# Side-chain substitutions in a nanobody designed against a Sutterellaceae NTP-binding protein

The target is an NTP-binding protein from Sutterellaceae, possibly a single domain of it.

Target sequence: MKIDQETVTFEDIGHWEELAKRALGQSDAVFDCSGVRNADSALLALILKWLQQAQQQKLQAKIVNLPEGMWSLAKLYGVRELIRPYCEKTSTAQI

Starting nanobody, numbered sequentially along the chain: QVQLQESGGGLVQPGGSLRLSCAASGTGFISLLMGWYRQAPGKERELVASIFVDGNTKYAESVEGRFTISRDNVKNTLYLQMNSLKPEDTAMYYCRDEVFDSWGQGTQVTVSS

The two are predicted to dock like this:
């Protein structure tokens, strides 16, 4: 599933959650943030909700193109280690 | 796994007040989206209020102006201040972590004349 909005808001979470559920039903367990420009708590919440659903379906979850600044937010809320195993090794993990 | 424990329910007269608490434990993280739900006998469970980690809130119309949802991110605790209680507020009240879809066991609120 690819996010094509620059900013995900609190109001958008339900919409994206439904699209994520449909993609997981088709065994698409890749969360692609390439369209996102602004790291925020709403995107972080959406990623965590998506990971929960992917794990319940026993799918190999993968997160790609995590926006800059998301690691700082994930650390602030104590969820960094919940998402790190599913991120690609070569990019945003060190920022 | 997130473990949720509600408290603060009880018997109260119409017009009275109660404050519900929900402690989240068993994790090292802050819950990003939390809500209070209620279920009266013979009715479906309904959203009462929700609060995002940034402070944004939503309320059911039936409780707006009377109930206030709040959270303490340091303690990872959710609150519901219920004022001007009515008999129709009688229900089992549940705390939910909306991100992980975790529910508490509920606390009973009874408003009787």

All structures and effects on binding described here are computed by a prediction model, and none is a laboratory measurement.

1. The predicted effect of Ile30Ser, Phe52Thr and Lys58Leu together is to weaken binding greatly. In the starting nanobody, Ile30 of CDR1 lies against target Tyr77 and shares a backbone hydrogen bond with it. In CDR2, Phe52 covers target Phe10, Ile13, Ser41, Ala42 and Ala45, and Lys58 also rests on Phe10. The variant cannot be placed reliably on the target. Lost nonpolar surface is a plausible cause, although no single substitution can be blamed.

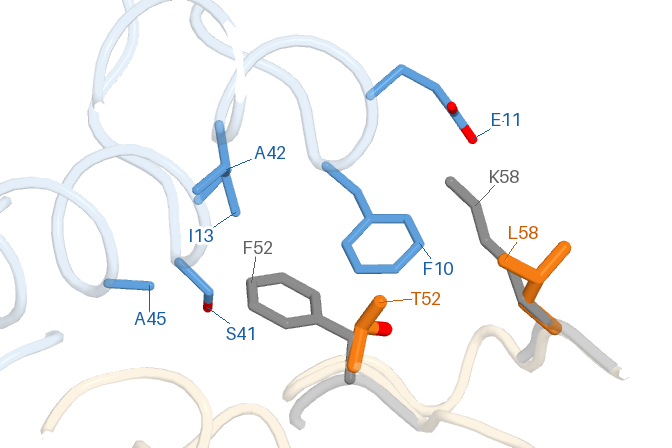
Phe52Thr and Lys58Leu are overlaid on the earlier pose near target Phe10, Glu11 and Ile13, with old side chains gray, new ones orange and target residues blue. In every panel, a dashed line is a polar contact in that particular model; only those that persist from model to model count as bonds in the text.

2. Compared with the running best, still the starting design, the Phe29Leu, Phe52Gln and Glu98Leu variant is predicted to bind far more weakly. Binder Phe29, in CDR1, ordinarily lies across target Gly78, Val79 and Leu82, while Glu98 of CDR3 hydrogen-bonds through its backbone to target Lys49. The variant has no dependable pose. It removes two aromatic rings and brings a polar amide to a largely nonpolar patch, but these effects cannot be separated.

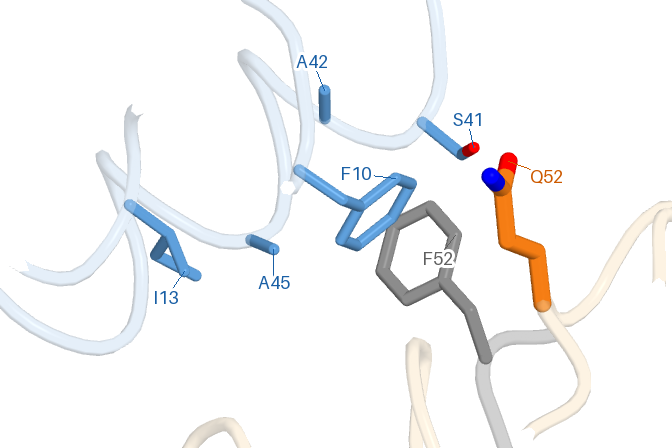
Phe52Gln is shown with target Phe10, Ile13, Ser41, Ala42 and Ala45.

3. For the Leu32Asn variant the prediction is this: it binds the target far worse. Leu32, in CDR1, nestles against the target's helical residues Leu44, Ala45, Leu48 and Tyr77, and with asparagine no convincing complex forms. The two side chains are similar in size, so polarity is the likely problem: burying an amide costs it its water, and these surroundings offer little in return.

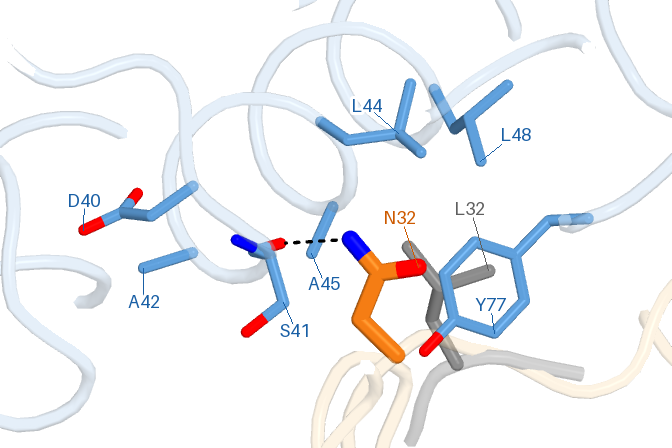
Leu32Asn is shown with target Leu44, Ala45, Leu48 and Tyr77.

4. What Leu32Tyr, Leu33Ile and Phe52Ile do to computed binding is weaken it sharply. Binder Leu33, in CDR1, shares target Phe10 with Phe52, so the trial alters both that patch and the neighbouring one occupied by Leu32. The variant's position on the target is uncertain. All the new side chains are substantially hydrophobic, which suggests that shape matters as well as polarity.

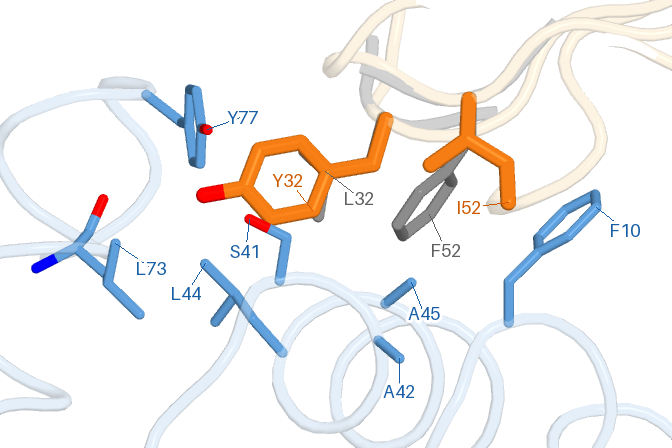
Leu32Tyr and Phe52Ile are overlaid on the earlier pose near target Phe10, Ser41, Leu44, Ala45 and Tyr77.

5. Set against the running best, the Leu32Phe variant is expected to bind much more weakly. The fit of binder Leu32 against target Leu44, Ala45, Leu48 and Tyr77 gives way to an unresolved pose. Phenylalanine keeps the position nonpolar, so its larger, rigid ring is probably too much for the available space.

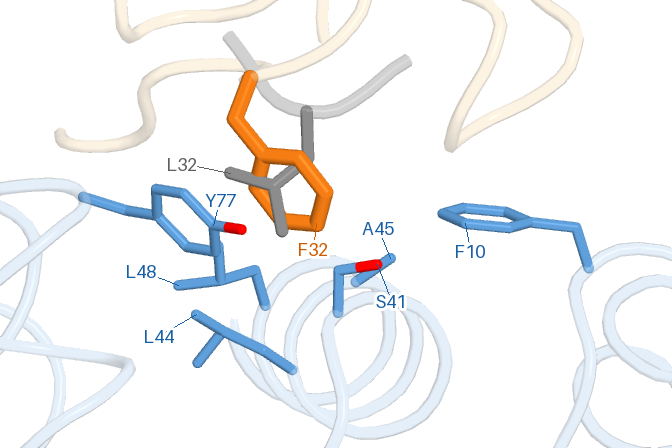
Leu32Phe is shown with target Leu44, Ala45, Leu48 and Tyr77.

6. The Leu33Ile variant, according to the model, binds the target about as well as before. Whereas leucine leans on target Phe10, isoleucine leans on Ala45, apparently trading one nonpolar contact for another of similar worth. This substitution alone is therefore unlikely to explain trial 4. It is not carried forward.

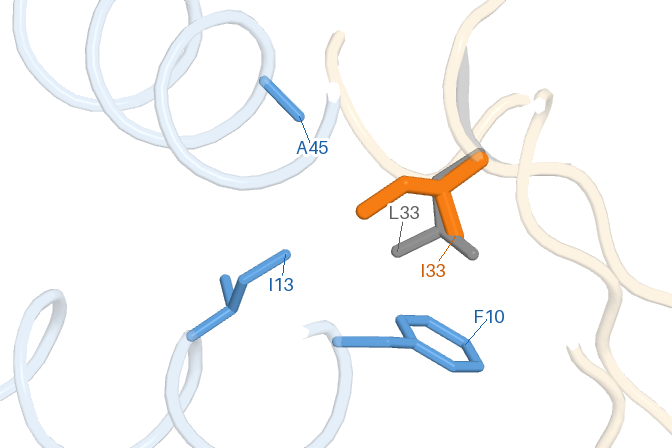
Leu33Ile is shown with target Phe10, Ile13 and Ala45.

7. The predicted effect of Phe29Leu alone is to weaken binding. The binder's phenylalanine spans Gly78, in a target loop, and the helical Val79 and Leu82; with leucine, the pose becomes unreliable. Glycine has no side chain and leaves an open surface that a flat ring can cover, and leucine probably covers it less well.

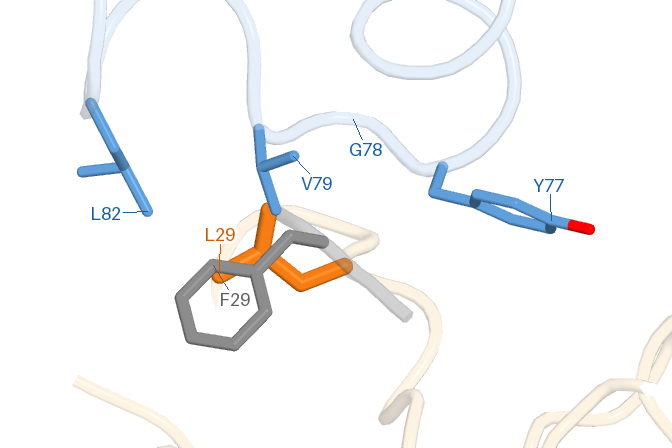
Phe29Leu is shown with target Tyr77, Gly78, Val79 and Leu82.

8. Beside the running best, the Phe29Pro variant is predicted to bind far more weakly. No credible pose replaces the one in which Phe29 reaches target Gly78, Val79 and Leu82. Proline is shorter than leucine and also restricts the backbone, so it may disturb the hydrogen bond between neighbouring Ile30 and target Tyr77.

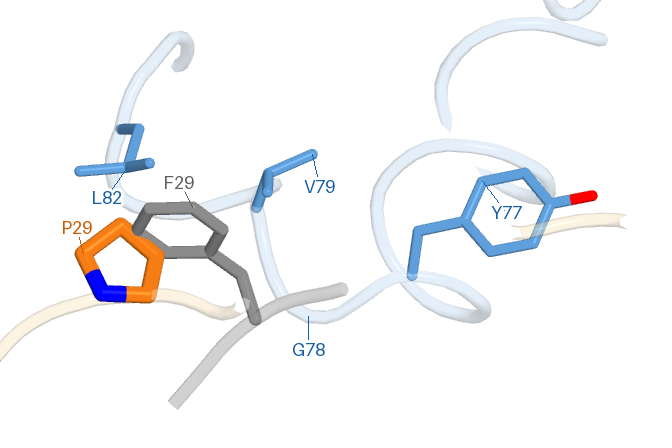
Phe29Pro is shown with target Tyr77, Gly78, Val79 and Leu82.

9. For Leu32Tyr alone, the computed result is a variant that binds the target far worse. Leucine's contacts with target Leu44, Ala45, Leu48 and Tyr77 have no trustworthy counterpart in the new model. As with phenylalanine, crowding is the probable reason. This substitution would suffice to account for trial 4, leaving the effect of Phe52Ile unknown.

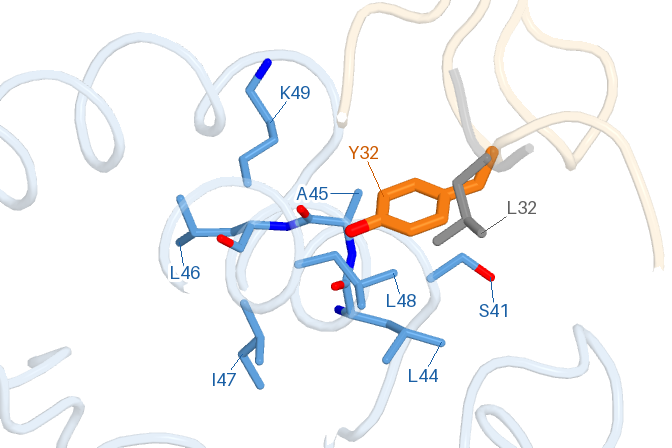
Leu32Tyr is overlaid on the earlier pose near target Leu44, Ala45, Leu48 and Lys49.

10. What Phe100Val does to predicted binding is weaken it greatly. Phe100, in CDR3, only grazes target Leu48, Gln52 and Leu82, yet the valine variant finds no settled position. Such light contacts do not explain so large a loss. The ring may instead support the shape of the binder's own loops.

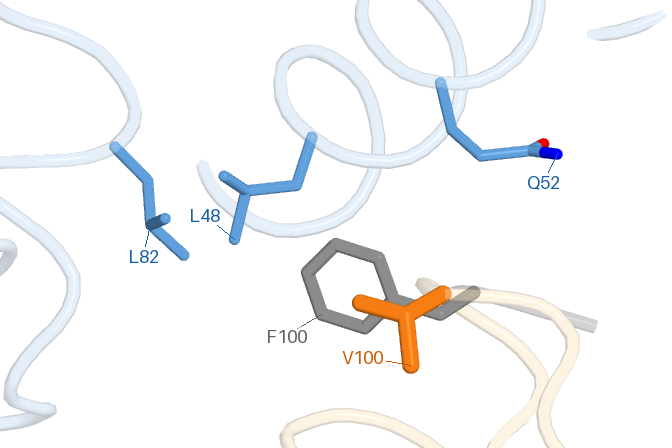
Phe100Val is shown with target Leu48, Gln52 and Leu82.

11. Relative to the running best, the Phe29Val, Ile30Tyr and Phe100Val variant is expected to bind far more weakly. The first two substitutions alter the stretch of CDR1 that meets target Tyr77, Gly78, Val79 and Leu82, and the complex is again poorly defined. Because Phe100Val is already very damaging alone, the trial says little about the other two.

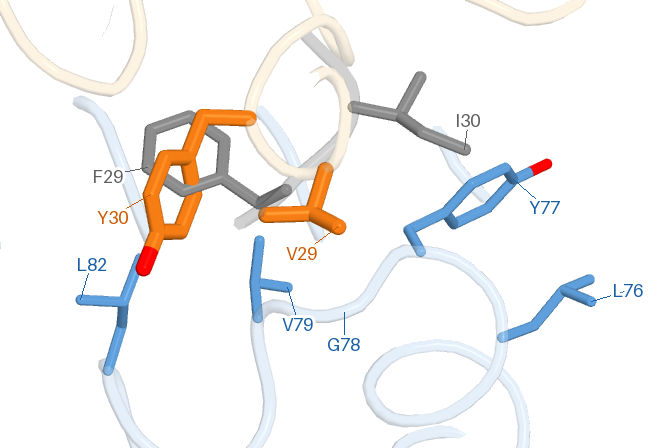
Phe29Val and Ile30Tyr are shown with target Leu76, Tyr77, Gly78, Val79 and Leu82.

12. The prediction for the Phe52Val variant is that it binds the target about the same. Valine keeps target Phe10 and Ser41 but gives up Ile13, Ala42 and Ala45. Elsewhere, binder Asp54 in CDR2 comes to rest on target Ser41, while binder Leu32 loses Tyr77. A ring is evidently dispensable at position 52, perhaps because a smaller side chain lets CDR2 approach more closely. The running best is unchanged.

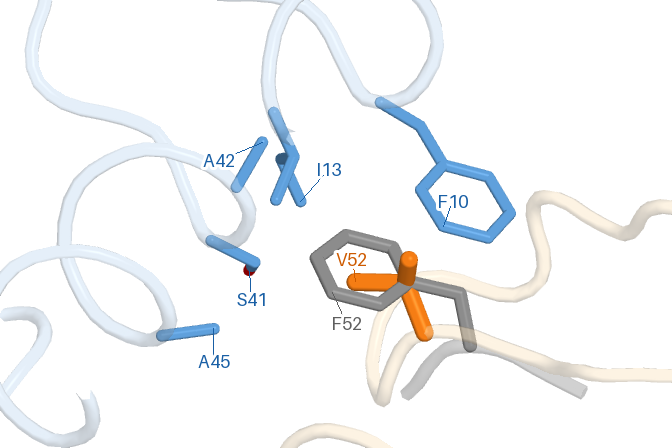
Phe52Val is shown with target Phe10, Ile13, Ser41, Ala42 and Ala45.

13. The predicted effect of Phe52Leu is to strengthen binding greatly. Leucine touches target Phe10, Ser41 and Ala42, releasing Ile13 and Ala45. As with valine, binder Asp54 gains Ser41 and Leu32 loses Tyr77, but now binder Lys58 also reaches target Glu11 and Phe100 settles on target Gln52. Leucine seems small enough to let the nanobody seat more closely, yet long enough to keep Ala42, which valine misses. This variant becomes the running best.

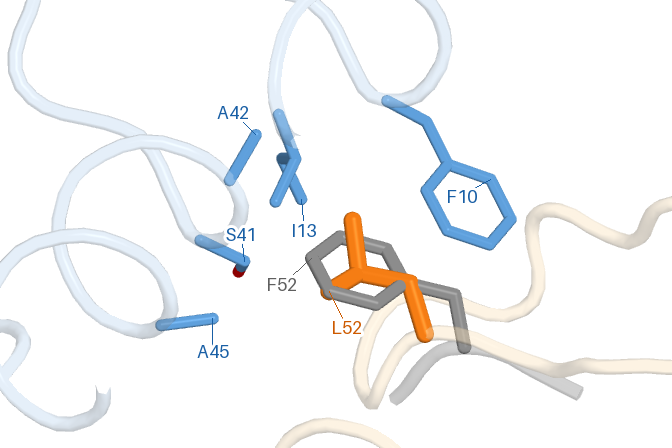
Phe52Leu is shown with target Phe10, Ile13, Ser41, Ala42 and Ala45.

14. Compared with the new running best, the Leu33Tyr, Lys58Gly and Val99Trp variant is predicted to bind far more weakly. Before the change, binder Leu33 touches target Phe10, Lys58 lies along Phe10 and Glu11 and hydrogen-bonds to the Phe10 backbone, and Val99 of CDR3 meets target Leu48 and Lys49. Afterwards there is no reliable pose. Either the two added aromatic side chains or the loss of the lysine could be responsible.

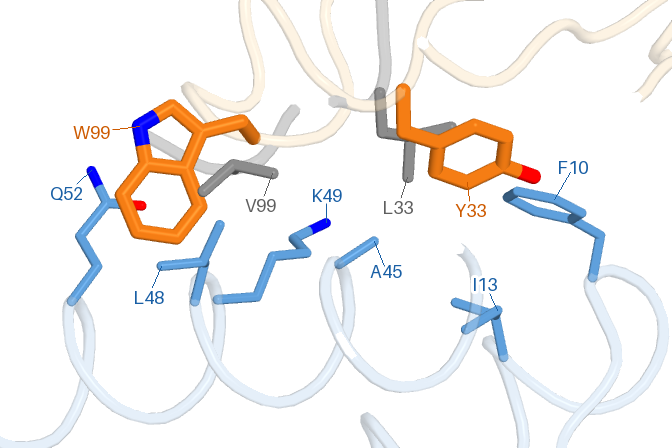
Val99Trp and Leu33Tyr are shown with target Phe10, Ile13, Ala45, Leu48 and Lys49.

15. For the Gly28Thr, Leu32Ile and Thr57Ser variant the prediction is this: it binds the target better. Ile32 retains target Leu44, Ala45 and Leu48 and adds Tyr77 and Val79. Binder Leu33 gains Ala45, although Lys58 loses Glu11. Position 28 in CDR1 makes no lasting contact before or after, and position 57 in CDR2 still only brushes target Phe10. Isoleucine, with the size of leucine but different branching, is the likeliest source of the gain, though it is not tested alone. All three substitutions pass into the running best.

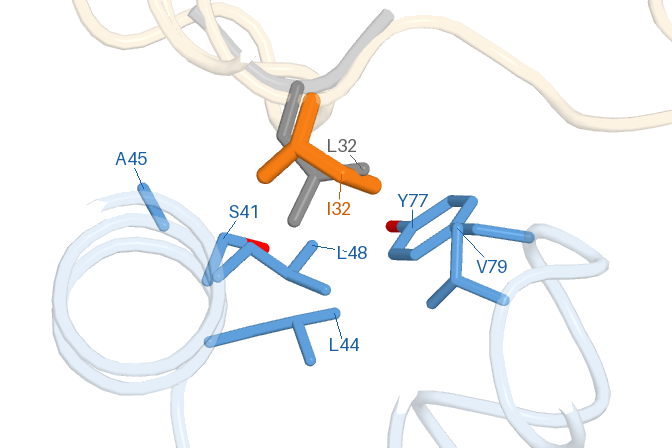
Leu32Ile is shown with target Leu44, Ala45, Leu48, Tyr77 and Val79.

16. What Ser57Phe does to modelled binding is weaken it severely. The binder's serine makes only glancing contact with target Phe10, and the phenylalanine variant cannot be positioned with any certainty. That slight contact does not account for the outcome, but a bulky ring might crowd this edge of the interface or distort CDR2.

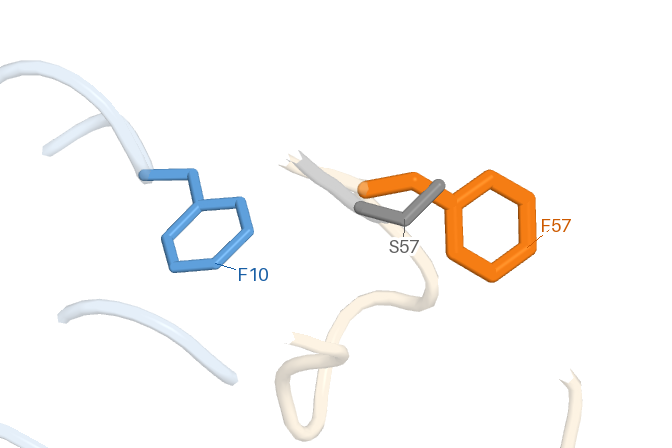
Ser57Phe is overlaid on the earlier pose beside target Phe10.

17. Against the running best, the Asp54Thr, Lys58Val and Phe100Ser variant is expected to bind far more weakly. The original side chains rest on target Ser41, Phe10 and Gln52 respectively, and without them no well-defined complex emerges. Trial 10 makes the loss of Phe100 a reasonable suspect, without clearing the other substitutions.

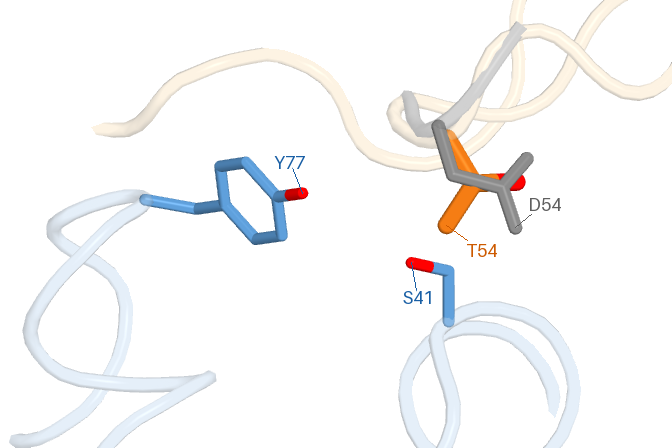
Asp54Thr is overlaid on the earlier pose near target Ser41 and Tyr77.

18. The Ser57Asp variant is computed to bind the target about the same. Aspartate, like serine, merely skims target Phe10. Since threonine, serine and aspartate are all accommodated while phenylalanine is not, the position appears to accept small polar side chains, even a charged one. Serine is retained.

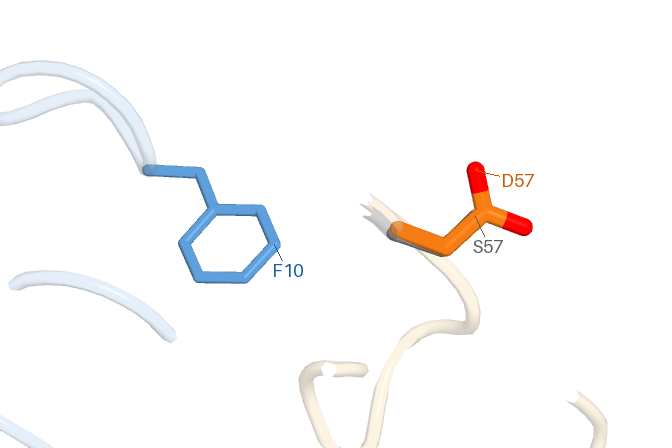
Ser57Asp is shown beside target Phe10.

19. The predicted effect of Leu52Tyr is to weaken binding greatly. In the running best, Leu52 touches target Phe10 and Ala42, whereas tyrosine touches Ser41 and Ala42 and leaves Phe10. Binder Leu33 also loses Phe10, and Ile32 loses Leu48 and Val79; Val99 gains target Ala45 in return. The larger ring appears to shift the nanobody and loosen CDR1, consistent with the advantage of leucine over phenylalanine here.

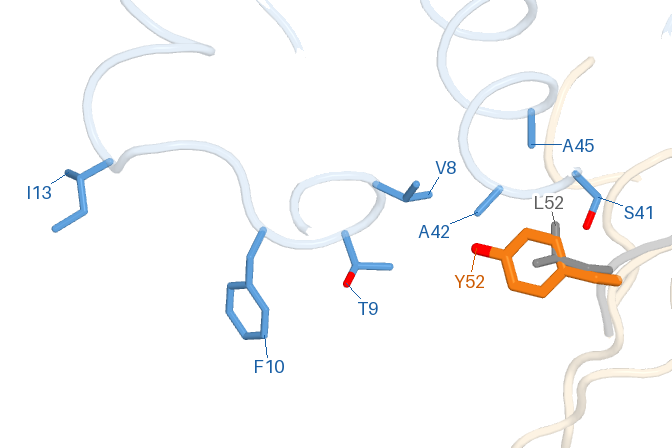
Leu52Tyr is shown with target Phe10, Ile13, Ser41, Ala42 and Ala45.

The best design overall is that of trial 15, which carries Gly28Thr, Leu32Ile, Phe52Leu and Thr57Ser. It has a confidently modelled interface and is predicted to bind far better than the starting nanobody.

Final sequence: QVQLQESGGGLVQPGGSLRLSCAASGTTFISILMGWYRQAPGKERELVASILVDGNSKYAESVEGRFTISRDNVKNTLYLQMNSLKPEDTAMYYCRDEVFDSWGQGTQVTVSS

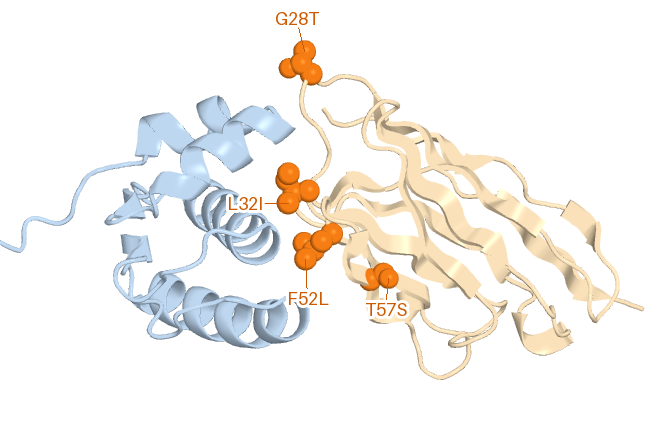
The final complex is shown with the target pale blue, the binder pale orange and the side chains that differ from the start as orange spheres.

The predictions favor a binder that covers this target's largely nonpolar, helical surface with closely fitted side chains. Position 32 needs a medium-sized aliphatic residue, isoleucine in the best design, against target Leu44, Ala45, Leu48, Tyr77 and Val79. Position 52 does best with leucine against target Phe10 and Ala42, with valine and phenylalanine workable but inferior. Position 29 favors phenylalanine over target Gly78, Val79 and Leu82, and position 100 favors keeping its phenylalanine beside target Gln52. Position 33 accepts leucine or isoleucine, and position 57 a small polar residue.

The remaining contacts are worth preserving, although none is tested in isolation. Binder Ile30 and Val53 meet target Tyr77, with Ile30 supplying a backbone hydrogen bond. Binder Asn56 and Lys58 flank target Phe10, Asp54 rests on target Ser41, Val99 lies against target Leu48 and Lys49, and the backbone of Glu98 bonds to Lys49.

The predictions argue against asparagine or an aromatic ring at position 32, tyrosine at 52, phenylalanine at 57, and smaller replacements for the rings at 29 and 100. On this surface, they favor matching the size and shape of each hydrophobic side chain to its site over simply adding bulk.